Nanobody variants against bacterial ribonuclease P protein

The target was the protein component of bacterial ribonuclease P.

Target sequence: MALKLFTIKKRSTFVMVRKLGSYIKGKNINVQILHNQNLEKSIGVGYTASKKIGNAVKRNKAKRIMRELARKIIINGKINSYYVLIAKSSLLDEKFSNLLIELKEKIND

Starting nanobody (numbered sequentially, not by an antibody scheme): EVQVVESGGGLVQPGGSLRLSCAASGFSFDFSGTVLAWYRQAPGNQHERVAIIGPDGGTSYRDSVKGRFTISRDNAKNTGYLQMNSLKSEDTAVYYCATLDLGGGDDDDGKLYWGQGTQVTVSS

In silico complex, binder last:
Amino acid sequence: MALKLFTIKKRSTFVMVRKLGSYIKGKNINVQILHNQNLEKSIGVGYTASKKIGNAVKRNKAKRIMRELARKIIINGKINSYYVLIAKSSLLDEKFSNLLIELKEKIND
Amino acid sequence: EVQVVESGGGLVQPGGSLRLSCAASGFSFDFSGTVLAWYRQAPGNQHERVAIIGPDGGTSYRDSVKGRFTISRDNAKNTGYLQMNSLKSEDTAVYYCATLDLGGGDDDDGKLYWGQGTQVTVSS
């Protein structure tokens, strides 16, 4: 597998994915997806956290968990795509193994 | 405000070609900085994205139209285009142009402007 994940940094990319992409609701993680981008066979991943999660420490922890999920699950996603992972308030209370299953199901839809 | 108007639709035989245009206008509207997208909708179906062109000219296409459709833009004319070649009956739909103003600030959520659509019918 020669895929590379990179982190979405630009606000304009987050706006484009939200407005032009598809949206998949989940129990602990919502996913926004925009396929068919010219990303040289790579995948871009963005991480955001719901305001309901809490303070900055909790939001940063949620994002760290989602980066680990992406490394394991989104690496096998569709190339030339953006994925934005949105942590819901329940994510910090959920087992990592369950989060893996949830995310795998979301990206296979 | 911002107006988006599609044109160039019509009736064409399978294998034929059409060129759709998307004219955008508006006070204080910077077309050159937008993401331009074409969507289509057949009766009873959801909108599906056909092609995107960014402000930097980068393009992307739905797999079913790659090699047949070409999106382009002329920023001097505030106009986008969709060249559709080798048309098939499954390409029959209302085609919509969307322009996404990406916004500029932390609180700015971007703004998506749609046209009314132009009918494309591919039938023998």
């Amino acid at each position: 597998m020669a895929l590379k994940l990179f982190t979405i940094k630009k606000r304009s990319t987050f706006v484009m994915v939200r407005k032009l992409g598809s949206y998949i609701k989940g129990k602990n993680i919502n996913v926004q997806i925009l396929h068919n981008q010219n990303l040289e066979k790579s995948i871009g991943v963005g991480y955001t956290a719901s305001k309901k999660i809490g303070n900055a420490v909790k939001r940063n922890k949620a994002k760290r968990i989602m980066r680990e999920l992406a490394r394991k699950i989104i690496i096998n996603g569709k190339i030339n795509s953006y994925y934005v992972l949105i942590a819901k308030s329940s994510l910090l209370d959920e087992k990592f193994s369950n989060l893996l299953i949830e995310l795998k199901e979301k990206i296979n839809d | 405000e911002v107006q988006v108007v599609e044109s160039g639709g019509g009736l064409v035989q399978p294998g034929g070609s059409l060129r759709l245009s998307c004219a955008a206008s508006g006070f204080s509207f910077d077309f050159s900085g937008t993401v331009l997208a074409w969507y289509r909708q057949a009766p009873g179906n959801q909108h599906e994205r056909v092609a995107i062109i960014g402000p930097d000219g980068g393009t992307s296409y739905r797999d079913s139209v790659k090699g047949r459709f070409t999106i382009s833009r002329d920023n001097a004319k505030n106009t986008g285009y969709l060249q559709m070649n080798s048309l098939k009956s499954e390409d029959t739909a209302v085609y919509y142009c969307a322009t996404l103003d990406l916004g500029g600030g932390d609180d700015d959520d971007g703004k998506l402007y749609w046209g009314q659509g132009t009918q494309v019918t591919v039938s023998s």

Every structure and outcome below was predicted by a model, and none was measured in a laboratory.

Step 1 combined L102A and G105P in the binder's CDR3. Both original residues hydrogen-bonded to target R11 through their backbones, and L102 also lay against target V15. The variant was far less likely to bind, by the model. It could not be placed reliably, perhaps because alanine shed nonpolar contact or proline distorted the loop.

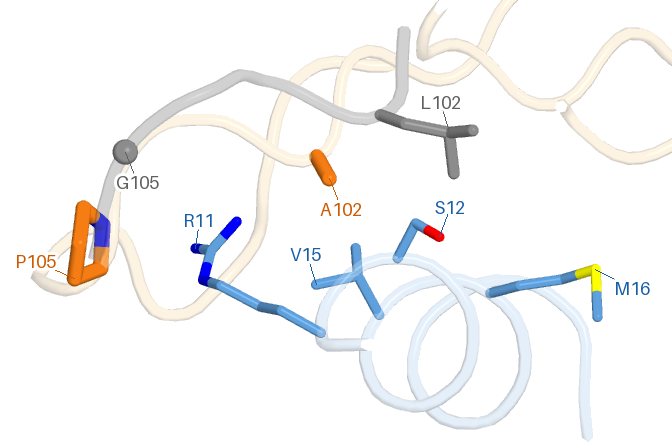
L102A and G105P near target R11, S12, V15 and M16, with old side chains gray, new ones orange and target residues blue. In every panel, a dashed line is a polar contact in that particular model; the text goes by what most predictions agree on, which may be fewer bonds.

In step 2, D109M replaced the CDR3 aspartate that formed a salt bridge with target R18. A large predicted loss followed. No dependable binding mode emerged, plausibly in part because neutral methionine cannot pair with arginine's charge.

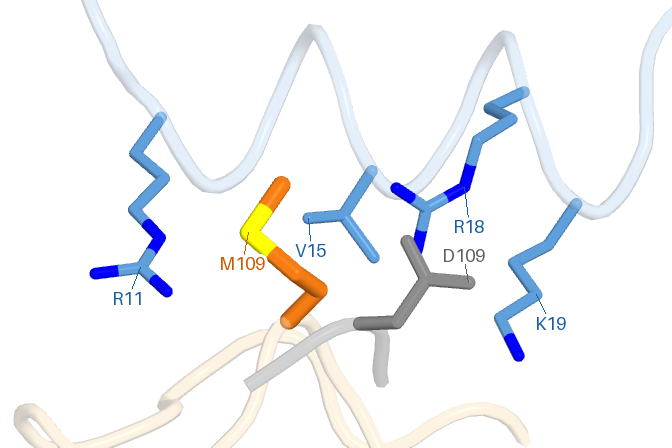
D109M with target R11, V15, R18 and K19.

Step 3 paired D108A with G110D. The backbone of binder D108 hydrogen-bonded to target R11, while G110 only grazed target R11, V15 and K19. The pair was predicted to bind much more weakly. Its placement was uncertain, and neither mutation could be singled out as the cause.

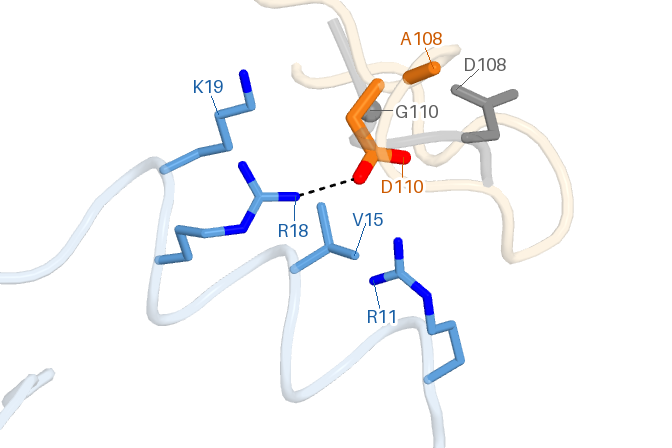
D108A and G110D beside target R11, V15, R18 and K19.

Step 4 made D108W alone, at the same backbone contact with target R11. It was far inferior by the score. The model found no convincing complex, which the old contact did not explain, since tryptophan retains the backbone groups.

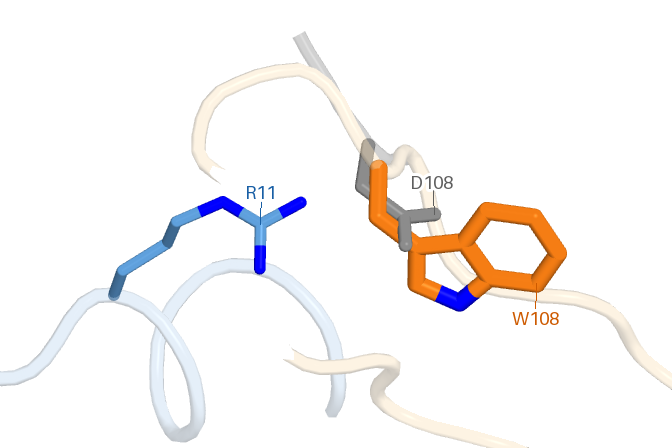
D108W next to target R11.

Step 5, L102F, enlarged the leucine that touched target R11 and V15. The variant was predicted to bind more weakly. Phenylalanine kept both contacts and also reached target S12, so the rigid ring may have fitted less well despite touching more.

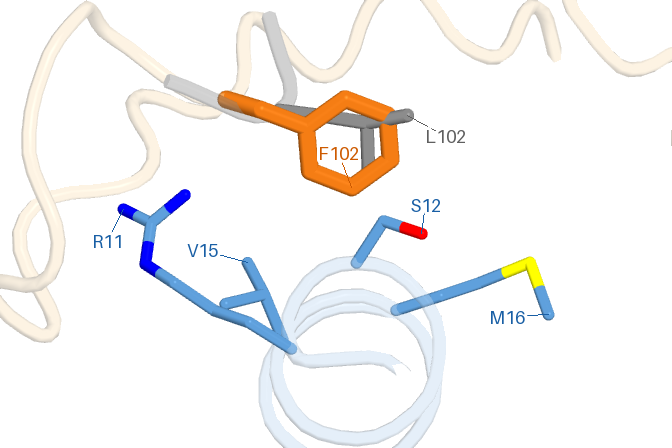
L102F with target R11, S12, V15 and M16.

In step 6, D109W and G110V altered the salt-bridge partner of target R18 and the glycine skimming target R11, V15 and K19. Together they were predicted to destabilize the complex severely. The binding geometry was unresolved; lost charge and added bulk were both possible causes.

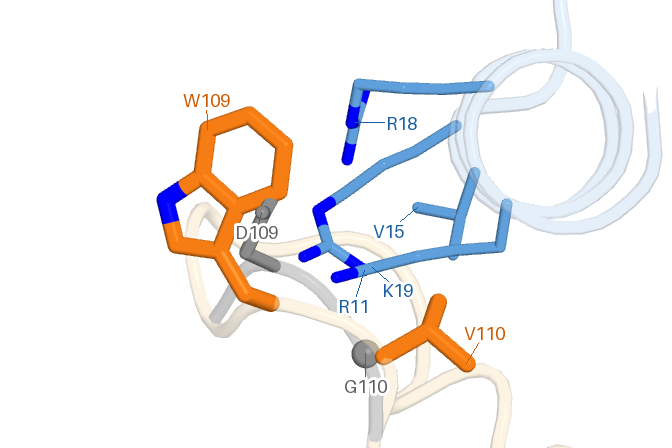
D109W and G110V laid onto the earlier design's pose, with target R11, V15, R18 and K19.

Step 7 introduced L112E where the CDR3 leucine rested on target L20. By the model, binding became far less likely. No reliable arrangement remained, consistent with the cost of putting a carboxylate against a hydrophobic side chain.

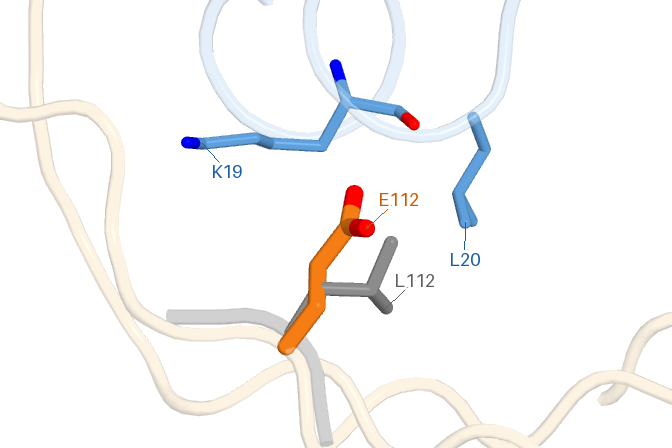
L112E superimposed on the earlier design's pose, near target K19 and L20.

Step 8 made L112A at the same contact with target L20. This too gave a large predicted loss, with no settled placement. Because alanine is uncharged, the two variants suggested that leucine's nonpolar bulk itself mattered.

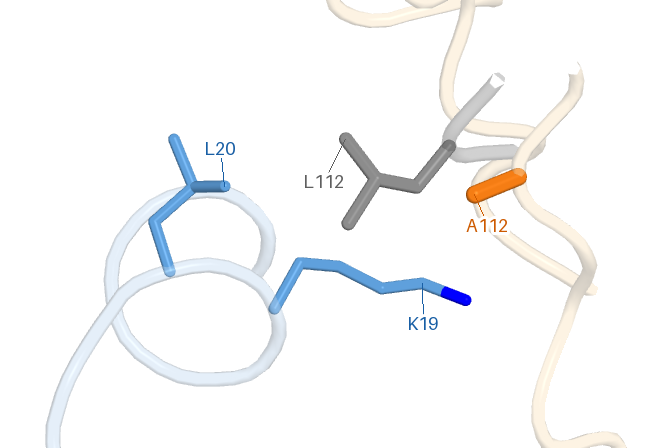
L112A beside target K19 and L20.

Step 9 combined L102I, at the contact with target R11 and V15, and D109E, at the salt bridge to target R18. The variant was far inferior by the score, and the starting design remained the incumbent. The model could not position it with confidence. Both mutations preserved chemical character, so branching or length probably mattered at one or both sites.

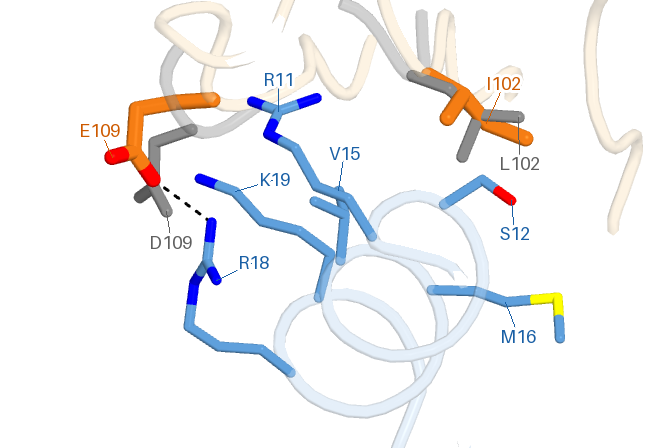
L102I and D109E among target R11, S12, V15, M16, R18 and K19.

Step 10 made S60G in CDR2. The serine hydrogen-bonded to the backbone of target N36 and both bonded to and pressed against target Q37. The mutation was predicted to stabilize the complex, and the variant became the incumbent. G60 merely brushed target N36, Q37 and N38, and binder I52 lost its contact with target L34. These losses did not explain the gain, although glycine may have relieved crowding or backbone strain.

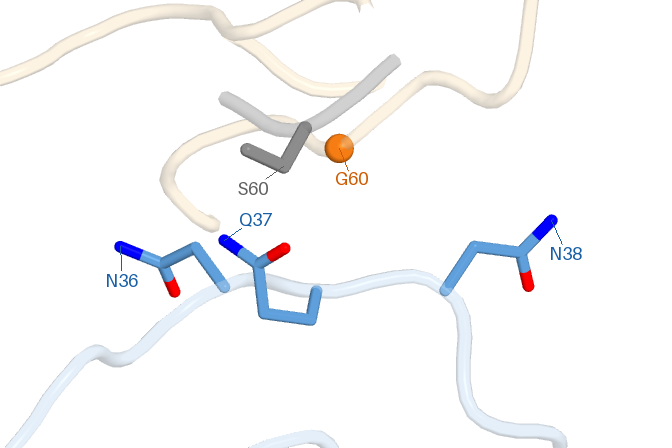
S60G with target N36, Q37 and N38.

Step 11 added G58N at a CDR2 position with no persistent target contact. Predicted binding was essentially unchanged, and the mutation was not kept. N58 hydrogen-bonded to target N38, a bond that may only have repaid the cost of displacing water.

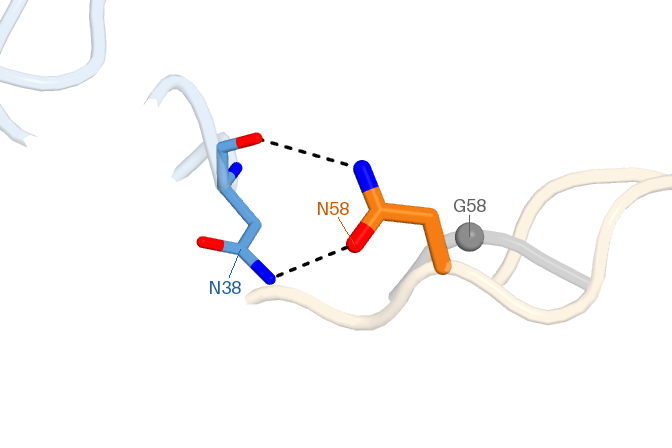
G58N next to target N38.

In step 12, G54L replaced another CDR2 glycine lacking a lasting contact. The variant was predicted to bind more tightly and became the incumbent, carrying S60G with it. L54 settled against target M16, while binder V35 lost touch with target L20. Covering the nonpolar methionine with leucine was the likely benefit.

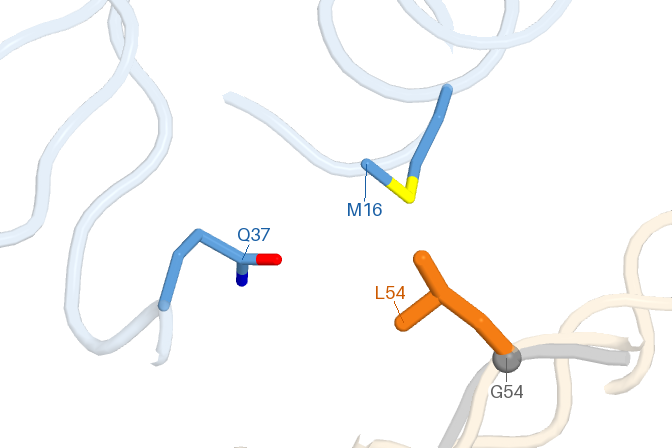
G54L near target M16 and Q37.

Step 13 made G110I in CDR3, where the glycine lightly touched target V15 and K19. The predicted loss was large. No trustworthy complex was obtained, suggesting that a branched side chain crowded the target helix or disfavored a loop shape open to glycine.

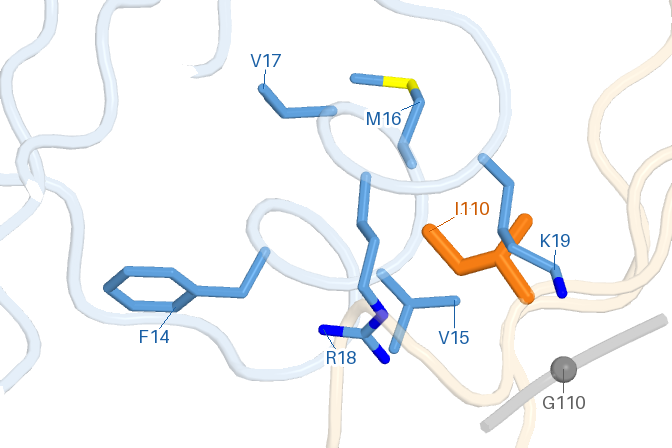
G110I laid onto the earlier design's pose, alongside target F14 through K19.

Step 14 combined the reversion L54G with D108E, changing the residues that met target M16 and R11, respectively. The result was less likely to bind than the incumbent, by the model. E108 kept the backbone bond, but G54 made no stable contact. Binder I52 now touched target M16, and binder Y61 formed a backbone-to-backbone hydrogen bond with target N36. Given step 12, removing the leucine probably contributed, though D108E was not tested alone.

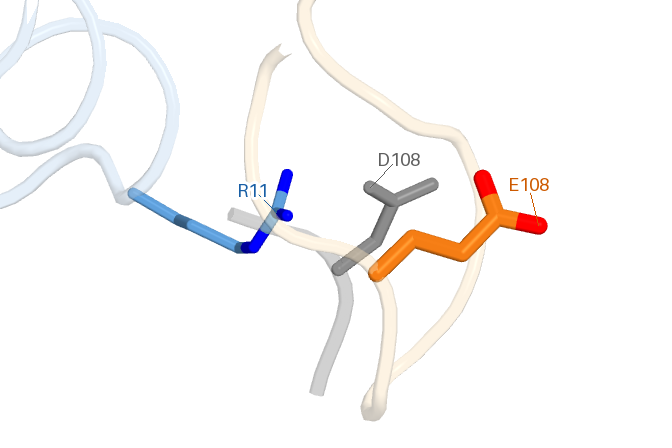
D108E beside target R11.

Step 15 paired L36V in CDR1 with G58N in CDR2; neither original residue consistently touched the target. The pair yielded a predicted gain, and both mutations entered the incumbent. N58 hydrogen-bonded to target N38 and also lay against it, V36 made no regular contact, and binder L102 lost its backbone bond to target R11. G58N alone had been neutral on an earlier design, so the gain could have reflected an indirect effect of V36, the changed surroundings of N58, or both.

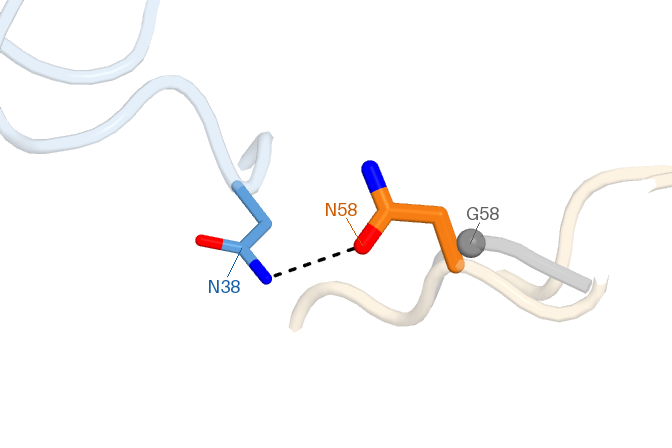
G58N with target N38.

Step 16 tried D108W on this incumbent, in which the D108 backbone still bonded to target R11. The two designs were comparable by the score, and aspartate was retained. W108 preserved the bond. The contrast with step 4 suggested that the accumulated mutations had made the interface more tolerant at this position.

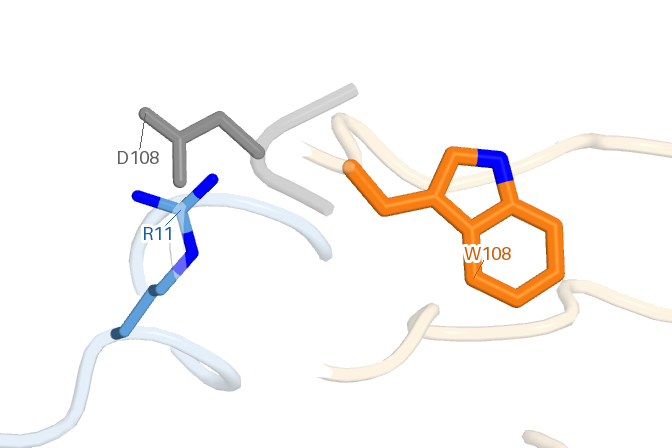
D108W near target R11.

Step 17 introduced D109K and G110Y. In the incumbent, D109 held target R18 through a backbone hydrogen bond, and G110 grazed target V15 and K19. The pair was predicted to destabilize the complex and was dropped. Y110 leaned on V15 and bonded to K19 through its backbone, but K109 had no sustained contact and binder D108 lost its bond to target R11. Repulsion between lysine and this basic patch, or displacement of the loop by tyrosine, could have been responsible.

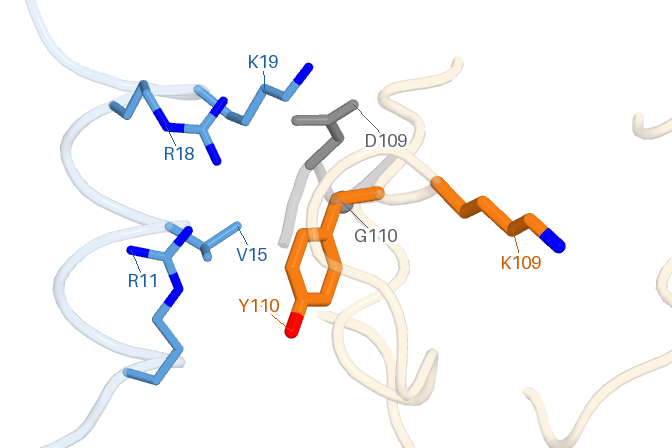
D109K and G110Y with target R11, V15, R18 and K19.

Step 18, G60T, replaced the glycine that made only glancing contact with target N36. The variant was predicted to bind more weakly. T60 bonded to the backbone of target N36 and touched target Q37. Binder Y39 and R49 also gained contacts with target L20, as did binder T59 with target N38. The added contacts did not account for the loss; like serine, threonine may have imposed crowding or strain.

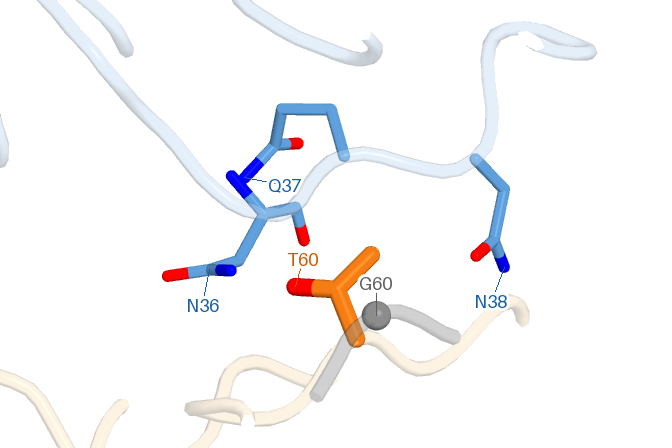
G60T beside target N36, Q37 and N38.

The best design overall was that of step 15, carrying L36V, G54L, G58N and S60G. By the model, it was far more likely to bind than the start, and its interface was predicted with confidence.

Final sequence: EVQVVESGGGLVQPGGSLRLSCAASGFSFDFSGTVVAWYRQAPGNQHERVAIILPDGNTGYRDSVKGRFTISRDNAKNTGYLQMNSLKSEDTAVYYCATLDLGGGDDDDGKLYWGQGTQVTVSS

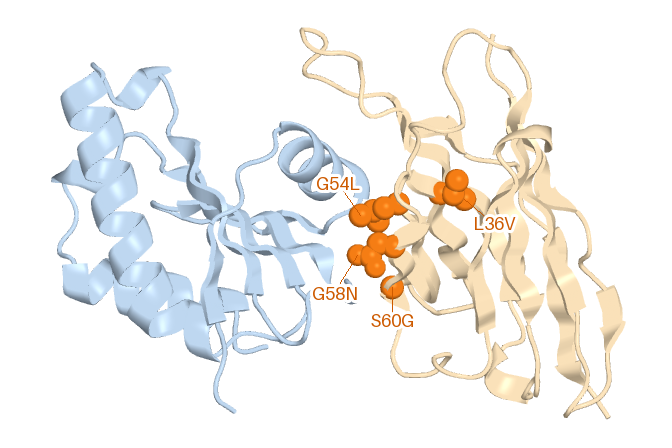
The final complex, with the target pale blue, the binder pale orange and side chains that differ from the start as orange spheres.

Taken together, the predictions favored nonpolar side chains over the target's helical face: binder V35 and L54 on M16, L100 across M16, K19 and L20, L102 on S12 and V15, and L112 on L20. Single mutations supported leucine at 54, 102 and 112, whereas V35 and L100 were never varied. Nor were framework Y39 and R49, which bonded to the target backbone at L20 and H35. Near the target's basic R11, R18 and K19, the model preferred aspartate at binder position 109 and glycine at 110, while 108 contributed through its backbone. Facing the target's N36 to N38 loop, it preferred glycine at 60, with asparagine at 58 favored only as part of the pair with V36. The predictions argued against shrinking or charging L112, replacing D109, adding bulk at 110, and placing phenylalanine at 102 or serine or threonine at 60, even where these made extra contacts.